# Changing a helical minibinder against ClpS

The starting design is a 63-residue minibinder that lays two helices against bacterial ClpS, the adapter protein of the ATP-dependent Clp protease.

Target sequence: MFNSDERLLMTAVAMPFWAGMTRPPGTEEDVEGDLSVRPADPELEEPPRYKVVLHNDDFTPMEFVVEVLQTFFYMDSEKAVQIMLAVHTQGKATCGIFTRDIAETKSHLVNEYARECQHPLLCDIDRAD

Starting design: SIHQEFRDLFAEMQRTLRELAEAGASEEEIAAAEQYFTNEFLKLLAKYPRLKAAAKKTGTEVQ

The predicted pose of the binder on its target:
């Protein structure tokens, strides 16, 4: 168990291979530069989206995080392990993006389940955009 | 315990990835190691069924 090498590993692994499933940066095209021509659209826009986020802590077992990801976010085992590793290595990870009501419901259910199992796991939401 | 097995596997993963990076391993070698450890975590999960609201098991009592 060599402490100096641990710091190097953290640096080398900081590039989030497992969490690299981020949205593309979105090189939004500037081709729509004629904003003056677009008529006001009366259609309802898509509701704001919220990401559901799990946070790392020193007490929740890693396997419990996997179970949460499978149960509440329907991840298969491989994805759940990958997201769990991202939580542990990066301090937090996004579990999914939903409308506000769904994101609030999922975070509440996860937190309630964690407390029933006597774990301090924290799940919250943030606006996705 | 399952918790200790997960911790030990994570520490082994971190050590192995660090050693590969220090040895100048290729991206392919590092990705293969990451997949290897993902599979090892999957094996651990398969050994320990979930405890959430454990459904009553009537057809396969163990003890």
């Amino acid at each position: 168990m060599f402490n100096s090498d641990e710091r190097l590993l953290m640096t080398a692994v900081a590039m989030p291979f497992w969490a690299g499933m981020t949205r593309p940066p979105g090189t939004e095209e500037d081709v729509e530069g004629d904003l003056s021509v677009r008529p006001a659209d009366p259609e309802l826009e898509e509701p704001p989206r919220y990401k559901v986020v799990l946070h790392n802590d020193d007490f929740t077992p890693m396997e419990f995080v996997v179970e949460v990801l499978q149960t509440f976010f329907y991840m298969d085992s491989e994805k759940a392990v990958q997201i769990m590793l991202a939580v542990h290595t990066q301090g937090k990870a996004t579990c999914g993006i939903f409308t506000r009501d769904i994101a609030e419901t999922k975070s509440h259910l996860v937190n309630e389940y964690a407390r029933e199992c006597q774990h301090p796991l924290l799940c919250d939401i943030d606006r996705a955009d | 315990s399952i918790h200790q097995e997960f911790r030990d596997l994570f520490a082994e993963m971190q050590r192995t990835l660090r050693e590969l990076a220090e040895a100048g391993a290729s991206e392919e070698e590092i990705a293969a190691a990451e997949q290897y450890f993902t599979n090892e975590f999957l094996k651990l999960l398969a050994k320990y069924p979930r405890l959430k609201a454990a459904a009553k098991k009537t057809g396969t009592e163990v003890q």

From the binder's first helix, Ile2, Phe6, Phe10 and Met13 cover the target's Met62, Glu63, Leu85, His88 and Thr89. From its second, Phe41, Leu42 and Leu45 extend the footprint to the target's Val66, Ser77, Glu78, Val81 and Met84.

Every structure and outcome here is computed, and none is measured. Each variant changes the binder and is compared with the baseline, the best design up to that point.

## Histidine 3 to phenylalanine, arginine 18 to threonine

His3 grazes the target's Pro61 and Glu63, while Arg18 makes no consistent contact. With both changed, computed binding goes down, and the binder cannot be placed reliably. Phenylalanine may be a poor neighbor for the glutamate, but either change could be responsible. Neither is kept.

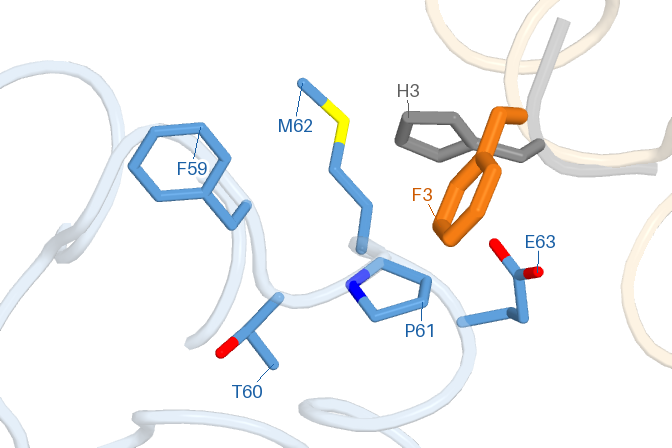
Histidine 3 to phenylalanine near the target's Pro61 and Glu63, with the old side chain gray, the new one orange and target residues blue. Each close-up shows one of several predicted models, with close polar atoms joined by dashes; a bond that most other predictions lack is treated as absent in the text.

## Leucine 42 to phenylalanine

Leu42 rests against the target's Ser77, Glu78 and Val81. The phenylalanine variant is a poorer predicted binder, with an uncertain position on the target. A rigid ring probably fits this spot less well than leucine, which stays.

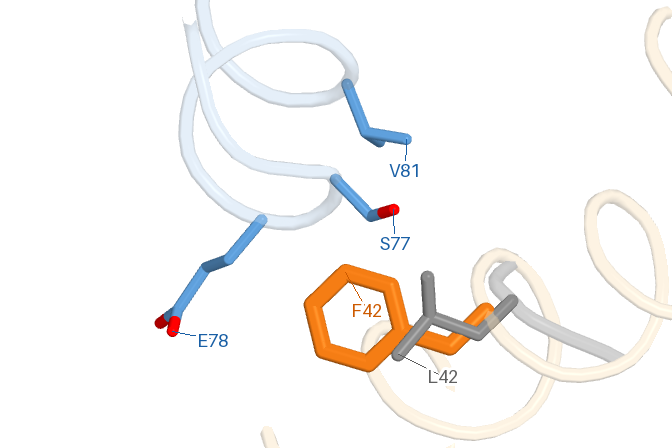
Leucine 42 to phenylalanine beside the target's Ser77, Glu78 and Val81.

## Threonine 38 to valine

Thr38 only brushes the target's Glu78 and Val81. With valine, predicted binding is greatly improved. The binder settles differently, and Val38 lies against the target's Glu78 and Gln82. Valine swaps a hydroxyl for a methyl at nearly the same size, likely suiting the carbon stems of those side chains. This variant becomes the baseline.

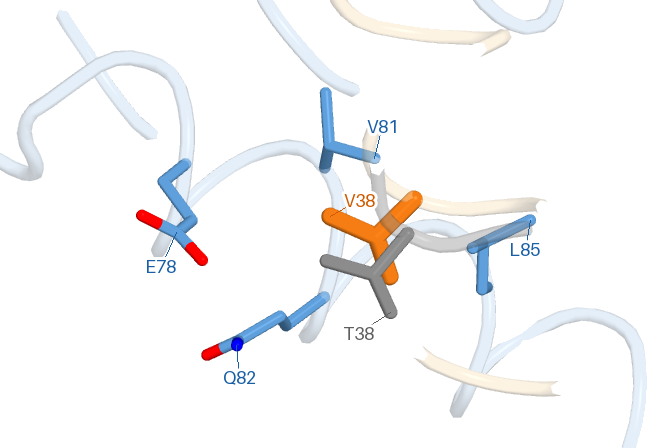
Threonine 38 to valine near the target's Glu78, Val81 and Gln82, with the old binder laid onto the new pose.

## Glutamine 35 to tryptophan

Gln35 forms a hydrogen bond with the target's Glu78. The tryptophan variant underperforms in silico. The binder moves, and the ring leans on the target's Glu78 and Gln82, apparently without making up for the lost bond. Gln35 stays.

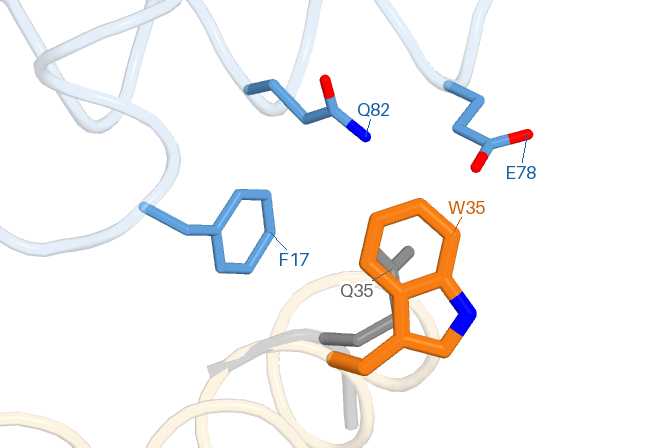
Glutamine 35 to tryptophan near the target's Glu78 and Gln82, with the old binder laid onto the new pose.

## Phenylalanine 6 to isoleucine, arginine 7 to histidine, leucine 45 to phenylalanine

Phe6 covers the target's Met62 and Glu63, Arg7 hydrogen-bonds to its Asp58 backbone, and Leu45 meets its Val66. Computed binding goes down sharply, leaving no dependable placement. Three contacting residues change together, so the cause cannot be isolated. All three changes are dropped.

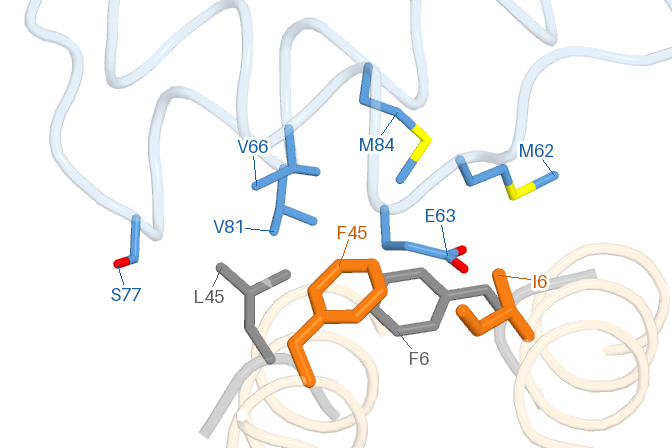
Phenylalanine 6 to isoleucine and leucine 45 to phenylalanine around the target's Met62, Glu63 and Val66.

## Leucine 42 to phenylalanine, with Val38 present

Leu42 now touches the target's Ser77 and Glu78. On this baseline, phenylalanine is predicted to impair binding severely, and the docking is again uncertain. The ring is probably still too bulky, so leucine remains.

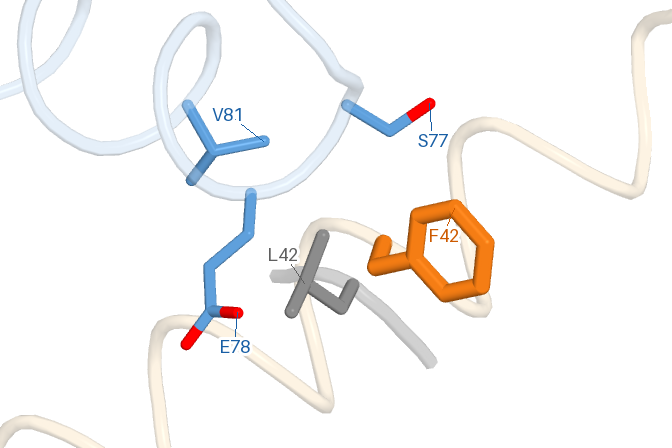
Leucine 42 to phenylalanine next to the target's Ser77, Glu78 and Val81.

## Glutamate 28 to arginine, leucine 42 to asparagine

Glu28 has no regular target partner, while Leu42 sits on the target's Ser77 and Glu78. Predicted binding is greatly reduced, with no clear binding position. Losing leucine's nonpolar surface is the likelier cause, although the charge reversal may contribute. The baseline stands.

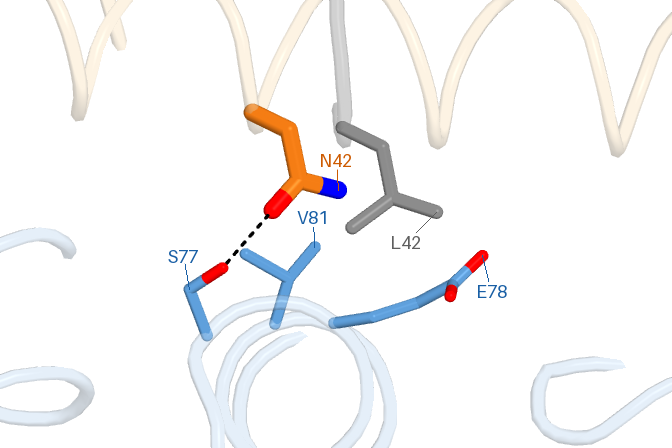
Leucine 42 to asparagine beside the target's Ser77, Glu78 and Val81.

## Phenylalanine 10 to serine

Phe10 nestles among the target's Met62, Leu85, His88 and Thr89. The serine variant is a much poorer predicted binder and cannot be docked with confidence. A small polar side chain presumably leaves this largely nonpolar patch unfilled. Phe10 is retained.

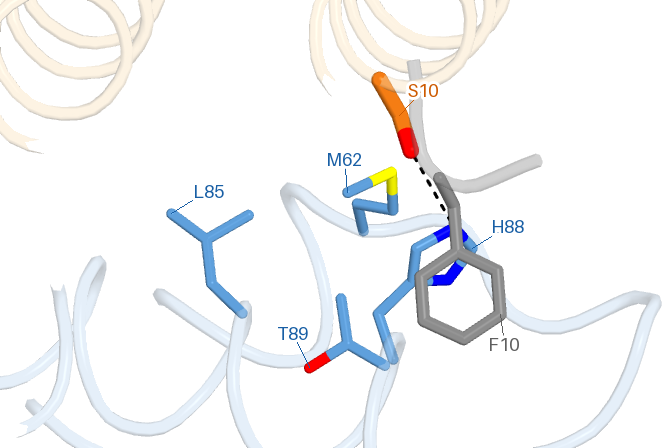
Phenylalanine 10 to serine among the target's Met62, Leu85, His88 and Thr89.

## Alanine 31 to proline, phenylalanine 41 to tryptophan, leucine 45 to glutamate

Ala31 makes no lasting contact, Phe41 meets the target's Met62, Val81, Met84 and Leu85, and Leu45 touches its Val66. Computed binding goes down steeply, and the placement becomes unreliable. Proline could distort the helix, tryptophan could crowd the patch, and glutamate brings charge to a nonpolar contact. None is kept.

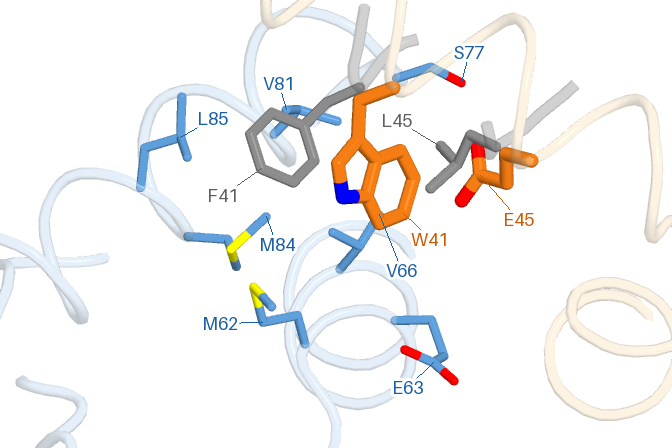
Phenylalanine 41 to tryptophan and leucine 45 to glutamate near the target's Met62, Val66, Val81 and Met84.

## Isoleucine 2 to histidine, phenylalanine 6 to tryptophan

In this baseline Ile2 has no consistent contact, and Phe6 lies on the target's Met62 and Glu63. The variant outperforms in silico by a wide margin. With the binder repositioned, His2 touches and hydrogen-bonds to the target's Glu63, while Trp6 keeps the old contacts and adds the target's Val66 and Met84. The larger ring plausibly fills more nonpolar surface, though this variant cannot divide the credit. Both changes enter the baseline.

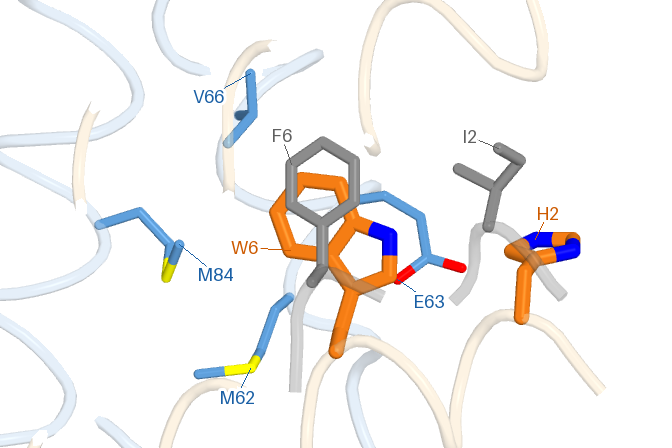
Isoleucine 2 to histidine and phenylalanine 6 to tryptophan near the target's Met62, Glu63, Val66 and Met84.

## Histidine 2 to isoleucine, alanine 21 to glutamate, proline 49 to valine

His2 is bonded to the target's Glu63, whereas Ala21 and Pro49 have no regular target partners. Computed binding goes up. Ile2 and Val49 make no lasting contact, but Glu21 rests on the target's Trp18 and hydrogen-bonds to it. As the binder resettles, its Leu45 reaches the target's Ser77 and its Tyr48 meets the target's Glu63.

The Trp18 contact may explain the gain, though no change is isolated, and His2's bond appears dispensable. All three changes are carried forward.

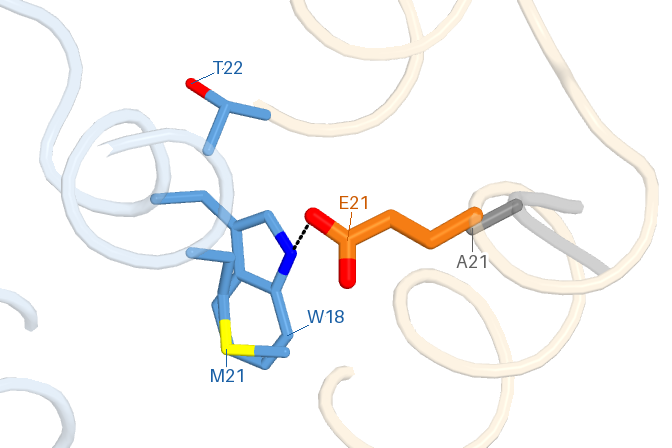
Alanine 21 to glutamate near the target's Trp18, Met21 and Thr22.

## Phenylalanine 10 to serine, isoleucine 30 to methionine, glutamate 34 to arginine

Phe10 occupies the target's Met62, Leu85, His88 and Thr89 patch, and Ile30 skims its Trp18. Glu34 lies along the target's Pro16, Phe17 and Trp18, hydrogen-bonding to the Trp18 backbone. Together, the changes are predicted to impair binding.

In an altered pose, Ser10 touches the target's Met62 and bonds to its His88. Met30 and Arg34 make no stable contact, and the binder's Met13 loses the target's Phe17. Reduced coverage of both regions probably outweighs the new bond. The baseline holds.

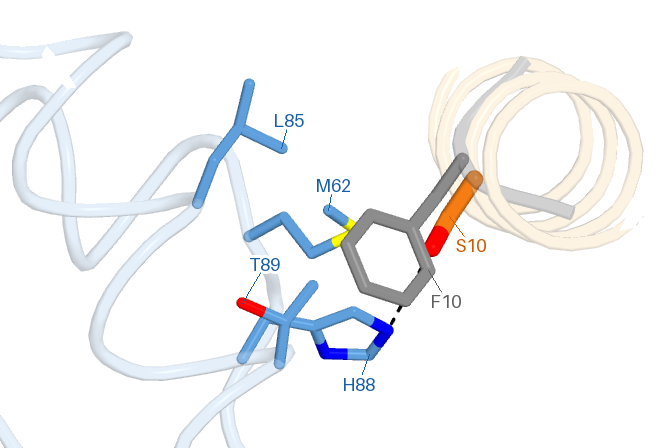
Phenylalanine 10 to serine against the target's Met62, Leu85, His88 and Thr89.

## Histidine 3 to tryptophan, phenylalanine 41 to valine, leucine 42 to alanine

His3 now touches the target's Pro61 and hydrogen-bonds to its Glu63. Phe41 covers the target's Val81, Met84 and Leu85, and Leu42 its Ser77, Glu78 and Val81. The variant underperforms badly in silico and has no trustworthy placement. Shrinking two central side chains may hollow out the interface, and replacing His3 could add to the loss. The changes are discarded.

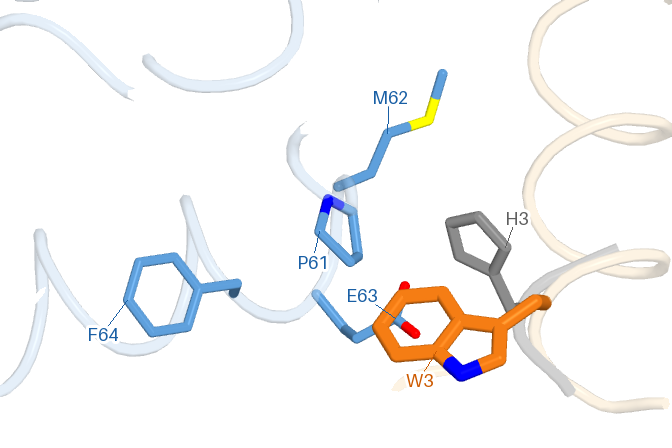
Histidine 3 to tryptophan near the target's Pro61 and Glu63, with the variant laid onto the earlier design's pose.

## Leucine 17 to valine

Leu17 leans on the target's Phe17 and Trp18. With valine, predicted binding is essentially unchanged. Val17 no longer holds those contacts, and the binder's Met13 and Glu34 also lose the target's Phe17, suggesting that these interactions contribute little. The baseline keeps leucine.

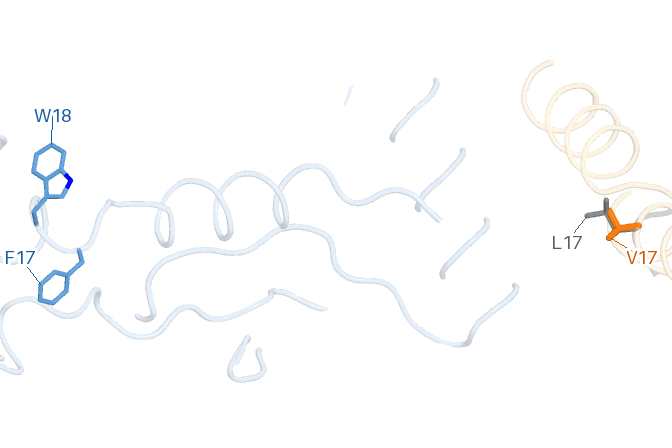
Leucine 17 to valine beside the target's Phe17 and Trp18.

## Leucine 17 to valine, valine 38 to phenylalanine

Leu17 contacts the target's Phe17 and Trp18, and Val38 its Glu78 and Gln82. Predicted binding is sharply reduced, and the docking becomes doubtful. Since Val17 alone makes little difference, Phe38 is the likely cause, perhaps because its ring overfills a space that suits valine. Neither change is adopted.

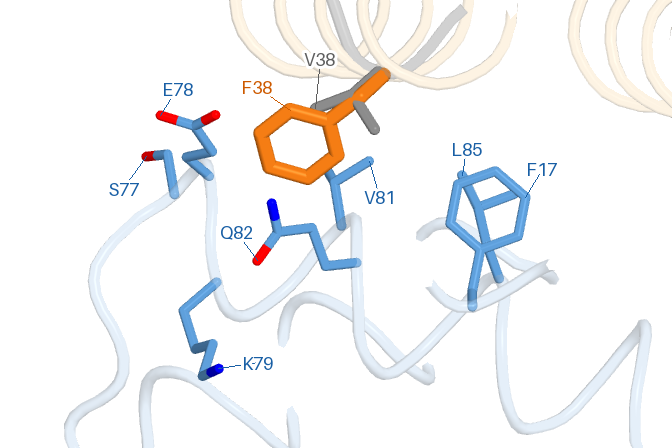
Valine 38 to phenylalanine near the target's Glu78, Val81 and Gln82, with the variant laid onto the earlier design's pose.

## Lysine 52 to isoleucine

Lys52 makes glancing contact with the target's Glu67. The isoleucine variant is a poorer predicted binder. Ile52 finds no regular partner, the binder moves, and its Met13 and Glu34 lose the target's Phe17. Lost charge attraction could matter, but these contacts do not clearly explain the drop. Lys52 stays.

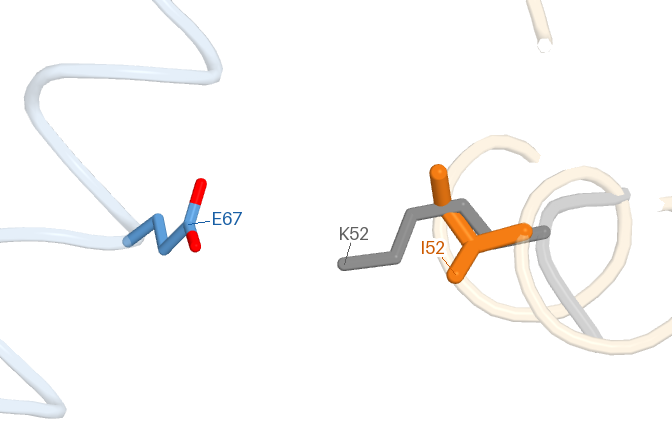
Lysine 52 to isoleucine near the target's Glu67.

## The resulting design

The best design differs from the start by Trp6, Glu21, Val38 and Val49. It is a far better predicted binder, with a confidently modelled interface.

Final design: SIHQEWRDLFAEMQRTLRELEEAGASEEEIAAAEQYFVNEFLKLLAKYVRLKAAAKKTGTEVQ

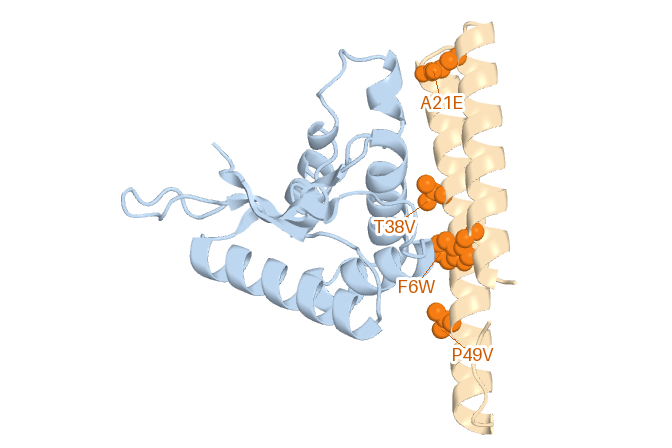
The final complex, with the target pale blue, the binder pale orange and side chains that differ from the start as orange spheres.

## What ClpS wants from a binder

The predictions favor an aromatic center, with the binder's Trp6, Phe10 and Phe41 covering the target's Met62, Val66, Val81, Met84, Leu85 and His88. Beside it they favor aliphatic side chains: Val38 against the target's Glu78 and Gln82, Leu42 against its Ser77 and Val81, and Leu45 against its Val66. Evidence from single changes is clearest at positions 10, 38 and 42.

Around the rim, the favored design hydrogen-bonds from His3 to the target's Glu63, from Gln35 to its Glu78, and from Glu21 and Glu34 to its Trp18. Of these, only Gln35 is tested alone.

The predictions argue against serine at binder position 10, large rings at 35, 38 or 42, and isoleucine in place of Lys52. More tentatively, they disfavor shrinking Phe41 and Leu42 or putting polar side chains at 42 and 45.